# Fitting a helical minibinder to the surface of YncA

The binder covers a patch of mixed character on the L-amino acid N-acyltransferase YncA from Kribbella. One target helix presents positively charged side chains, followed by a stretch of small glycines and alanines. Neighboring strands and loops add leucine, proline, tyrosine and further charged groups.

Target sequence: MEPVIRRAEVADAEAGAWCHLLCWRETYGGLVEPAVLAEKTGDVGRRTEKWAGAIEAGLVRWIALNPDPSVQVEDRVIGFSSPGPSRDEDAPTPLELYAIYVREKWWGSGLGYRLLDVAIGKEPASLWVLEGNQRARAFYRRQGFAEDGVRVDEPFFGVPEIRMVRPAVPRAGDSGTDVTADRRDVSWLKHCRRTGATRLAQSGSTAGNPHGFDPPDR

Starting binder, 65 residues: EELTKEEEEKRQEFIDLSLKVYFKYNKLVDAIKEGLPKEIQEKIFQQLKKSLKKAIAYYEKNGIQ

Modelled complex:
């Protein structure tokens, strides 16, 4: 059975937090020092609070649900993605992909592509990825992202992150004017409407939850 | 209850600005709890102030209908 993808609500925060921490362990083993990874993944309660608060603050979280309804909370969410307004003041795009993760058991199932599509579609976007994460970088390159040369040395996990960018695709006949120069572009809102997220601003109340690539100094 | 397209776009832009403020707030709280150098905490605080001023200015320009 194909996993259902829907918007997370505050009640999903614990399951989302488990998915987040377990994906960090599954993805970053071998890339991040084991002691650092253990420390950063050791507090599901705090991660749950951050998930709940971010959803209440208006952060979009798309969650993929385990098709087996009998699994425990730790396996209920098997992947997620989260788009939003770019956090960097000098950002090359108005839209950022803050996070995309799929539990290891579901790698190669096409779920990553589905989560990317609901989050950002074909819109211009930017993201941060661990420099050593060759699997994720290859995935993003296939989706039209390219490194833009920006790199951060003091990340949350103690390893470098790099920025990747997917530009707008110019329309035939246009003079080549880059639409990313207009800050009034709300393309991710239009994408949310296409995927049934038109009522984002009417969701419940808010609290913060940083994404998985959010270094302490950001 | 249906907002006009223009009203919904303004509402969404203010939500986006507010979300940026919220991210900076949490970054500052985490920096304080982790005991990061005061220079780093001060830098984050200035970014928070800048993001807050931007959100307030937008609200004042485009605010209550």
């Amino acid at each position: 059975m194909e996993p259902v993808i829907r918007r997370a609500e505050v009640a999903d925060a614990e399951a989302g937090a488990w998915c987040h921490l377990l994906c960090w362990r599954e993805t970053y083993g071998g890339l991040v020092e084991p002691a650092v990874l253990a420390e950063k993944t050791g507090d599901v309660g705090r991660r749950t609070e951050k998930w709940a608060g971010a959803i209440e603050a208006g952060l979009v979280r798309w969650i993929a649900l385990n098709p087996d309804p009998s699994v425990q909370v730790e396996d209920r969410v098997i992947g997620f993605s989260s788009p939003g307004p770019s956090r960097d003041e000098d950002a090359p795009t108005p839209l950022e992909l803050y996070a995309i993760y799929v539990r290891e058991k579901w790698w190669g199932s096409g779920l990553g592509y589905r989560l990317l599509d609901v989050a950002i579609g074909k819109e211009p976007a930017s993201l941060w990825v661990l420099e050593g994460n060759q699997r994720a970088r290859a995935f993003y390159r296939r989706q039209g992202f390219a490194e833009d040369g920006v790199r951060v040395d003091e990340p949350f996990f103690g390893v470098p992150e790099i920025r990747m960018v997917r530009p707008a695709v110019p329309r035939a006949g246009d003079s080549g004017t880059d639409v990313t120069a207009d800050r009034r572009d709300v393309s991710w809102l239009k994408h949310c409407r296409r995927t049934g997220a038109t009522r984002l601003a009417q969701s419940g109340s808010t609290a913060g939850n940083p994404h998985g690539f959010d270094p302490p100094d950001r | 209850e249906e907002l006009t397209k223009e009203e919904e776009e303004k509402r969404q832009e203010f939500i986006d600005l507010s979300l940026k403020v919220y991210f900076k707030y949490n970054k500052l709280v985490d920096a304080i709890k982790e005991g990061l150098p005061k220079e780093i905490q001060e830098k984050i605080f200035q970014q928070l102030k800048k993001s807050l001023k931007k959100a307030i200015a937008y609200y004042e320009k485009n605010g209550i209908q």

All structures here are computer models, and each effect on binding is predicted by scoring the modelled interface, not measured.

The binder's first helix makes most of the contacts, while its second reaches target E89. Each design adds mutations to the incumbent, the best design so far. Mutations always refer to the binder, and target residues are marked as such.

## I15A, E34A and K61E

Problem: Binder I15 grazes target A57, binder E34 grazes target K40, and K61, on the binder's second helix, has no lasting partner. What comes of trimming the first two to alanine and reversing the charge of the third?

Solution: Computed binding is about the same, and the starting design stays. None of the new residues holds a contact, the binder shifts, and its L19 leaves target A57. The three original side chains seem dispensable.

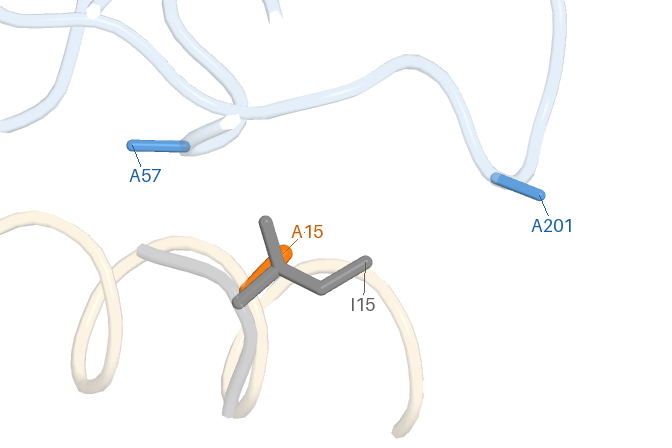
I15A near target A57 and A201, with the old side chain gray, the new one orange and target residues blue. The close-ups each come from a single predicted structure, whose polar contacts are dashed; the text follows the consensus of the predictions, so the two can differ.

## L19Y and D30W

Problem: Binder L19 rests against target A57, G58 and L59, while binder D30 forms salt bridges with target R46 and K50. How do large aromatic rings fare in their place?

Solution: The design is inferior by the score, and the binder cannot be placed reliably. Tryptophan gives up the charge pairing and tyrosine may crowd a close fit, so either could be responsible.

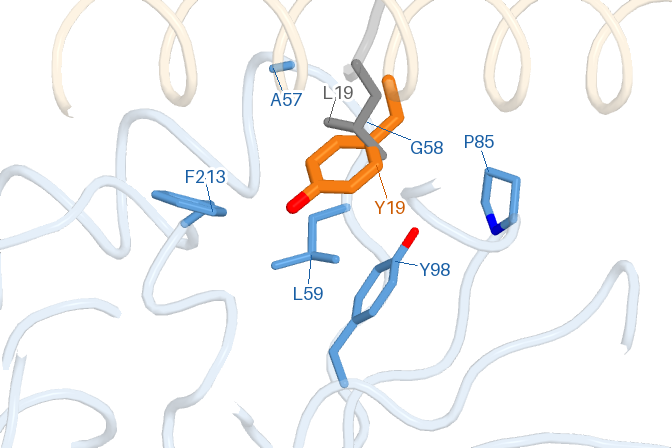
L19Y with target A57, G58, L59, P85 and Y98.

## E8V, F23Q and K50N

Problem: Binder E8 has no stable contact, binder F23 lies against target R87 and Y98, and the binder's own K50 pairs with target E89. What happens with valine at 8 and neutral amides at the other two?

Solution: Computed binding goes down, with no dependable arrangement of the complex. Losing a nonpolar contact, a salt bridge or both is a plausible cause.

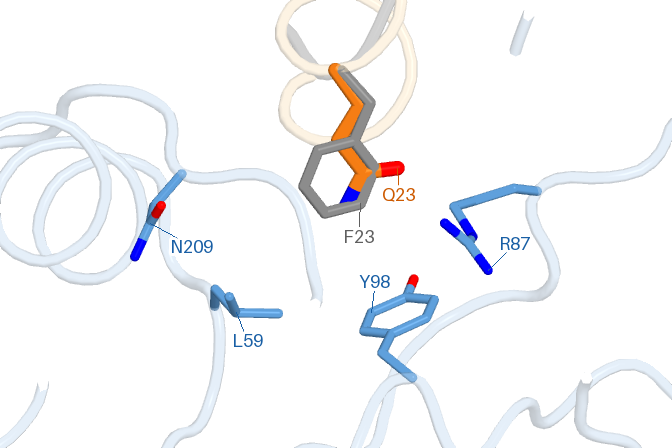
F23Q overlaid on the incumbent's pose, beside target L59, R87 and Y98.

## E8R and L19Y

Problem: Tyrosine again replaces the leucine touching target A57, G58 and L59, now with a charge reversal at the unengaged binder E8. How does this pair compare?

Solution: It is predicted to impair binding, and the binder's position is uncertain. Binder D30 is intact this time, which directs suspicion toward the tyrosine.

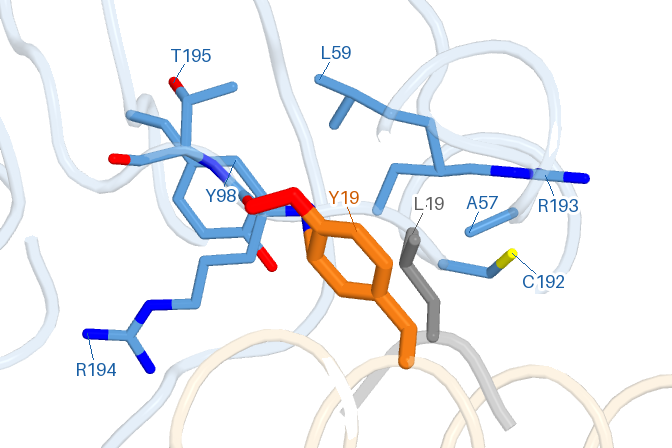
L19Y with target A57, L59, Y98 and R193.

## F23W and E34K

Problem: The binder ring against target R87 and Y98 grows, and the glutamate brushing target K40 becomes lysine. Which way does computed binding move?

Solution: It goes down, and no trustworthy pose emerges. Tryptophan may be too bulky here, and the new lysine may repel target K40.

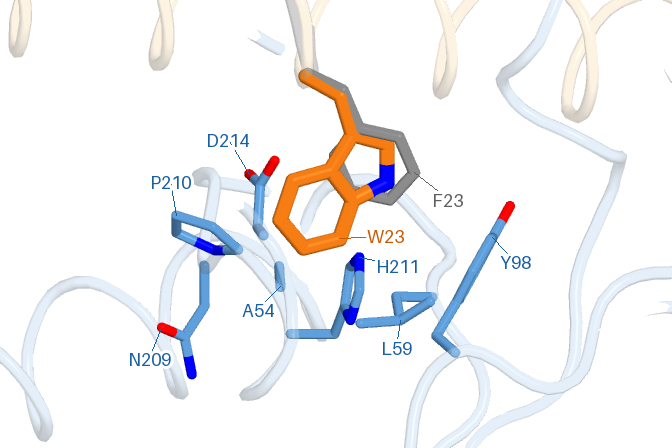
F23W overlaid on the incumbent's pose, near target A54, L59 and Y98.

## E8Q, L19F and D30H

Problem: Binder E8, without a steady partner, loses its charge. Phenylalanine replaces the leucine on target A57, G58 and L59, and histidine replaces the aspartate bridging target R46 and K50. What is the net effect?

Solution: By the score, this design is inferior, and its contacts are unresolved. A ring at 19 may fit poorly even without a hydroxyl, and a mostly neutral histidine cannot supply aspartate's negative charge.

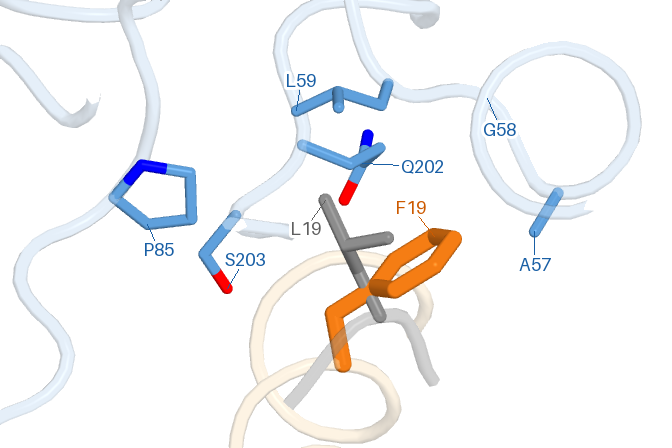
L19F with target A57, G58, L59 and P85.

## R11F and L19Y

Problem: Binder R11 makes no lasting contact, whereas binder L19 meets target A57, G58 and L59. What if both turn aromatic?

Solution: The mutations are predicted to impair binding and leave the placement in doubt. L19Y is never tested alone, but the same result with different companions suggests that this surface prefers the smaller leucine.

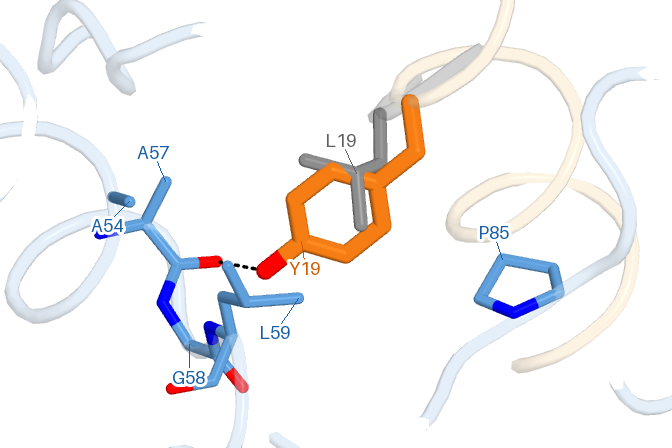
L19Y with target A54, A57, G58, L59 and P85.

## E1Q and E34R

Problem: E1, at the binder's tip, has no stable partner, and binder E34 lightly meets target K40. What follows from making the first neutral and the second positive?

Solution: Computed binding falls, without a reliable model of the complex. As with E34K, repulsion from target K40 is a reasonable guess, though E1Q cannot be excluded.

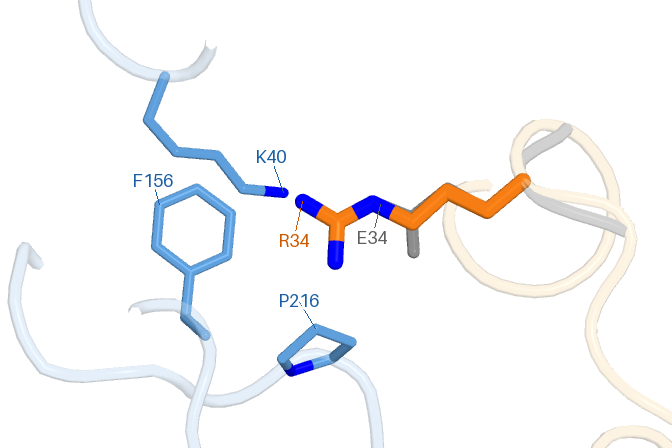
E34R overlaid on the incumbent's pose, with target K40, F156 and P216.

## K20Y, Y22R and F23Y

Problem: Binder K20 hydrogen-bonds to the backbone of target S86. Binder Y22 covers target G53, A54 and A57, and binder F23 meets target R87 and Y98. How do tyrosine, arginine and tyrosine serve in these places?

Solution: The result is inferior by the score, with no settled pose. Arginine may cover the small target residues less well than a flat ring does, but the three effects cannot be separated.

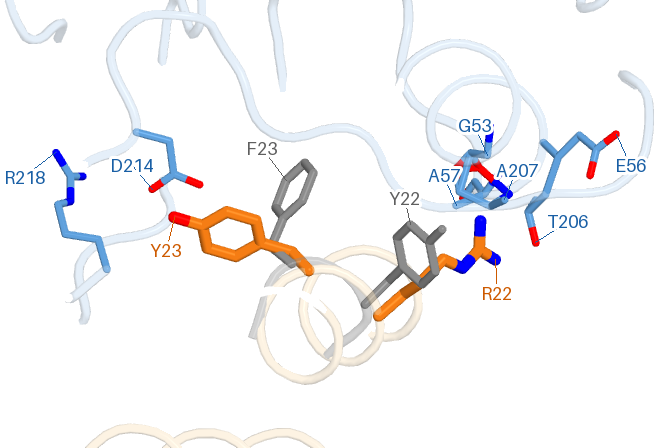
Y22R and F23Y overlaid on the incumbent's pose, with target G53, E56 and A57.

## E34N

Problem: The binder glutamate skimming target K40 becomes a shorter, neutral asparagine. Does it matter?

Solution: Computed binding hardly moves, so the starting design remains the incumbent. The pose shifts, and binder N34 brushes target E39 and K40. Apparently this position tolerates a neutral residue more readily than a positive one.

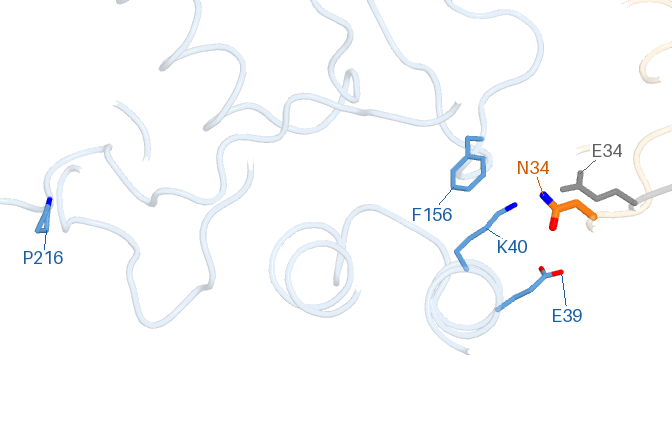
E34N with target E39, K40, F156 and P216.

## F23L

Problem: Binder F23 lies against target R87 and Y98. What does a smaller, still nonpolar leucine do there?

Solution: F23L is predicted to improve binding and gives a new incumbent. The binder shifts, with its L23 against target R87. This lone mutation earns the credit, perhaps because a compact side chain lets the helix settle more comfortably while keeping a nonpolar contact.

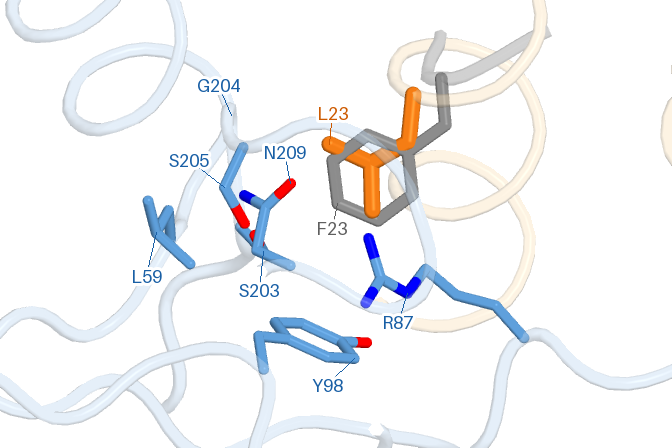
F23L with target L59, R87 and Y98.

## Q12F and Y22W

Problem: In the incumbent, Q12 touches target L189 and L200, and Y22 lies over target G53 and A57. How do the bulkier phenylalanine and tryptophan compare?

Solution: Computed binding drops steeply, and the binder has no convincing placement. Either ring could obstruct the helix, so a nonpolar neighborhood need not mean spare room.

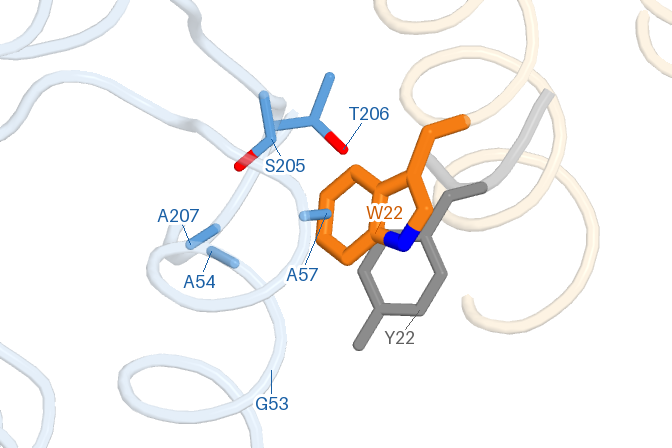
Y22W with target G53, A54 and A57.

## N26E and E34D

Problem: Binder N26 has no steady contact, and binder E34 only skims target K40. What results from adding an acid at 26 and shortening the one at 34?

Solution: The design is superior by the score, and both mutations carry forward. In a shifted pose, binder E26 forms a salt bridge with target K50 and binder D34 with target K40. These attractions probably outweigh the closeness of D34 to the like-charged target E39.

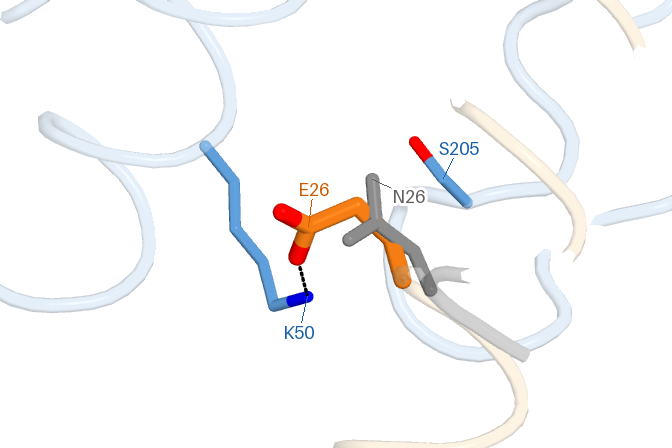
N26E with target K50 and S205.

## K20L and K50R

Problem: Binder K20 rests on target P85 and hydrogen-bonds to the backbone of target S86, while binder K50 just reaches target E89. What do leucine at 20 and arginine at 50 bring?

Solution: Computed binding goes up, making this the incumbent. Binder L20 loses the hydrogen bond but nestles against target P85 and R87. Binder R50 lies along target E89 and forms a salt bridge with it. Nonpolar packing, charge pairing or both could explain the gain.

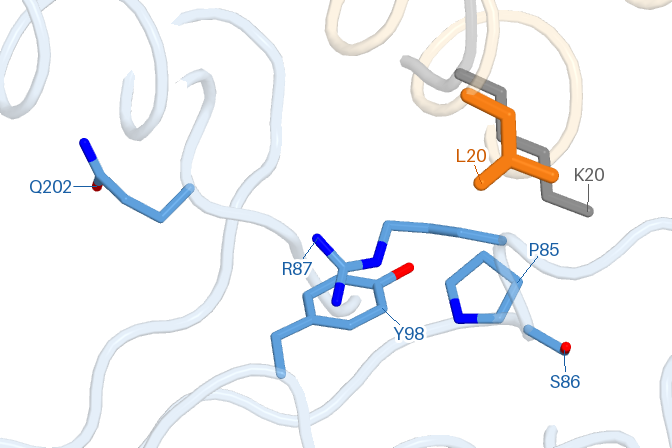
K20L with target P85, S86, R87 and Y98.

## L19H and L23F

Problem: In the incumbent's model, L19 touches target A57 and L200, and L23 touches target A201. What if 19 becomes histidine and 23 returns to phenylalanine?

Solution: The design is far inferior by the score, and its pose is unreliable. It undoes the favorable F23L and puts a polar ring at 19, and both likely contribute.

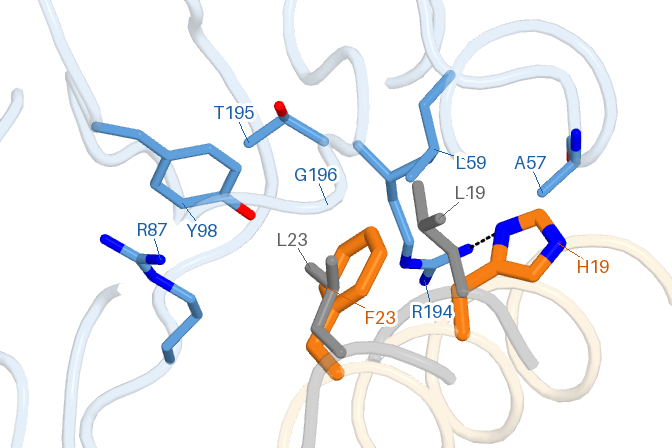
L23F and L19H with target A57, L59, R87 and Y98.

## E26Q and R50K

Problem: Binder E26 has a salt bridge to target K50, and binder R50 has one to target E89. What is the effect of neutralizing the first and returning the second to lysine?

Solution: Predicted binding is essentially level, and the incumbent stays. Both new residues only graze their partners, while a shift brings binder L19 onto target L59. That contact may compensate, or the two bridges may matter less than their appearance suggests.

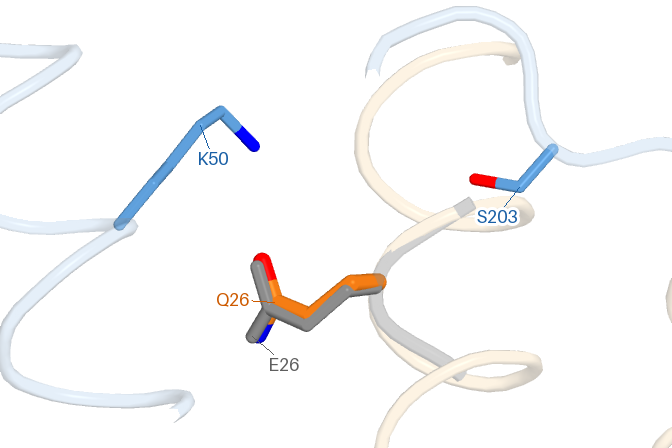
E26Q with target K50 and S203.

## Q12L, E13K and I15N

Problem: Binder Q12 sits against target L189, while binder E13 and I15 lack lasting contacts. How does the helix fare with leucine, lysine and asparagine there?

Solution: Together they are predicted to improve binding, and all three are kept. Binder L12 lies against target K190, while binder K13 and N15 remain unengaged. As the pose shifts, binder E8 and D16 gain salt bridges to target K190 and R193, respectively, and binder L19 meets target L59. The benefit may come from this repositioning, which cannot be assigned to one mutation.

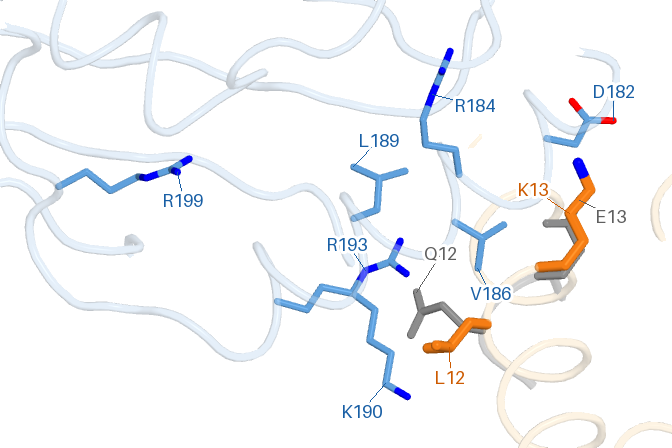
Q12L and E13K with target V186, L189, K190 and R193.

## F14Y

Problem: Binder F14 has no stable target contact. What does adding a hydroxyl do?

Solution: Computed binding stays about the same, and the mutation is not kept. The tyrosine finds no steady partner either, which probably explains the result.

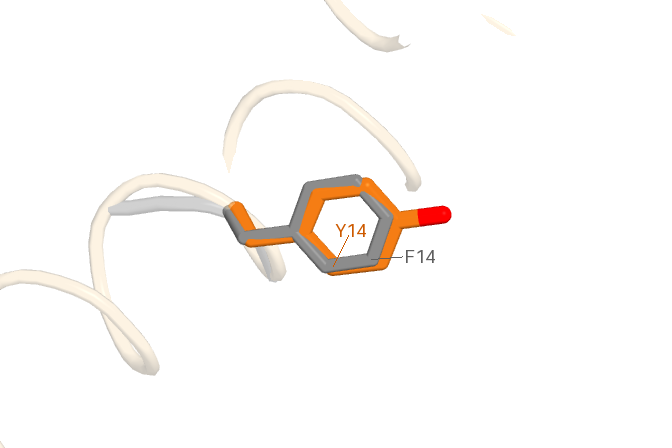
F14Y, with no target residue near enough to be drawn.

## What the target wants from a binder

The best design carries Q12L, E13K, I15N, K20L, F23L, N26E, E34D and K50R. It is far superior to the start by the score, and its interface is modelled with confidence.

Final sequence: EELTKEEEEKRLKFNDLSLLVYLKYEKLVDAIKDGLPKEIQEKIFQQLKRSLKKAIAYYEKNGIQ

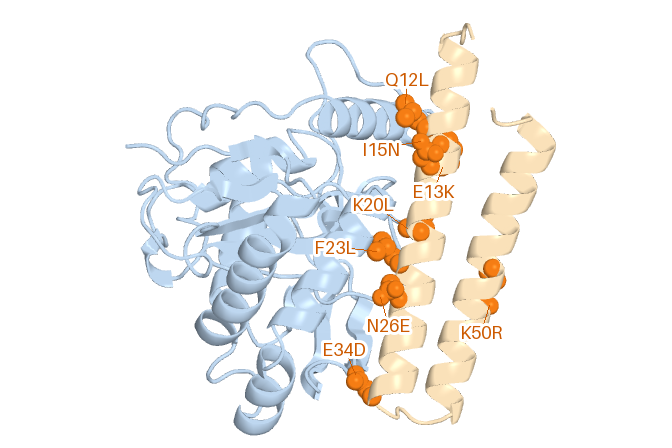
The final complex, with the target pale blue, the binder pale orange and side chains that differ from the start as orange spheres.

The predictions favor a helix with compact nonpolar side chains at its center: L19 against target A57, G58 and L59, L20 against target P85 and R87, and L23 against target Y98. Beside them, binder Y22 covers target G53, A54 and A57 and hydrogen-bonds to the backbone of that glycine. Nearer the binder's start, L12 rests on target K190.

Around this center, the favored design offers acids to the target's positive groups. Binder D30 pairs with target R46 and K50, E26 with target K50, and D34 with target K40. Binder E8, E9 and D16 meet target K190, R183 and R193, respectively. Conversely, binder K27 and R50 pair with target E154 and E89. The bridges from binder positions 26 and 50 appear replaceable.

The predictions argue against rings at binder positions 19 and 23, replacing binder Y22 or D30, and a positive charge at 34. Most of these warnings rest on combined mutations, and F23L is the only gain isolated on its own. Overall, the models favor leucine-sized packing in the middle, a tyrosine over the target's small residues, and complementary charges toward both ends.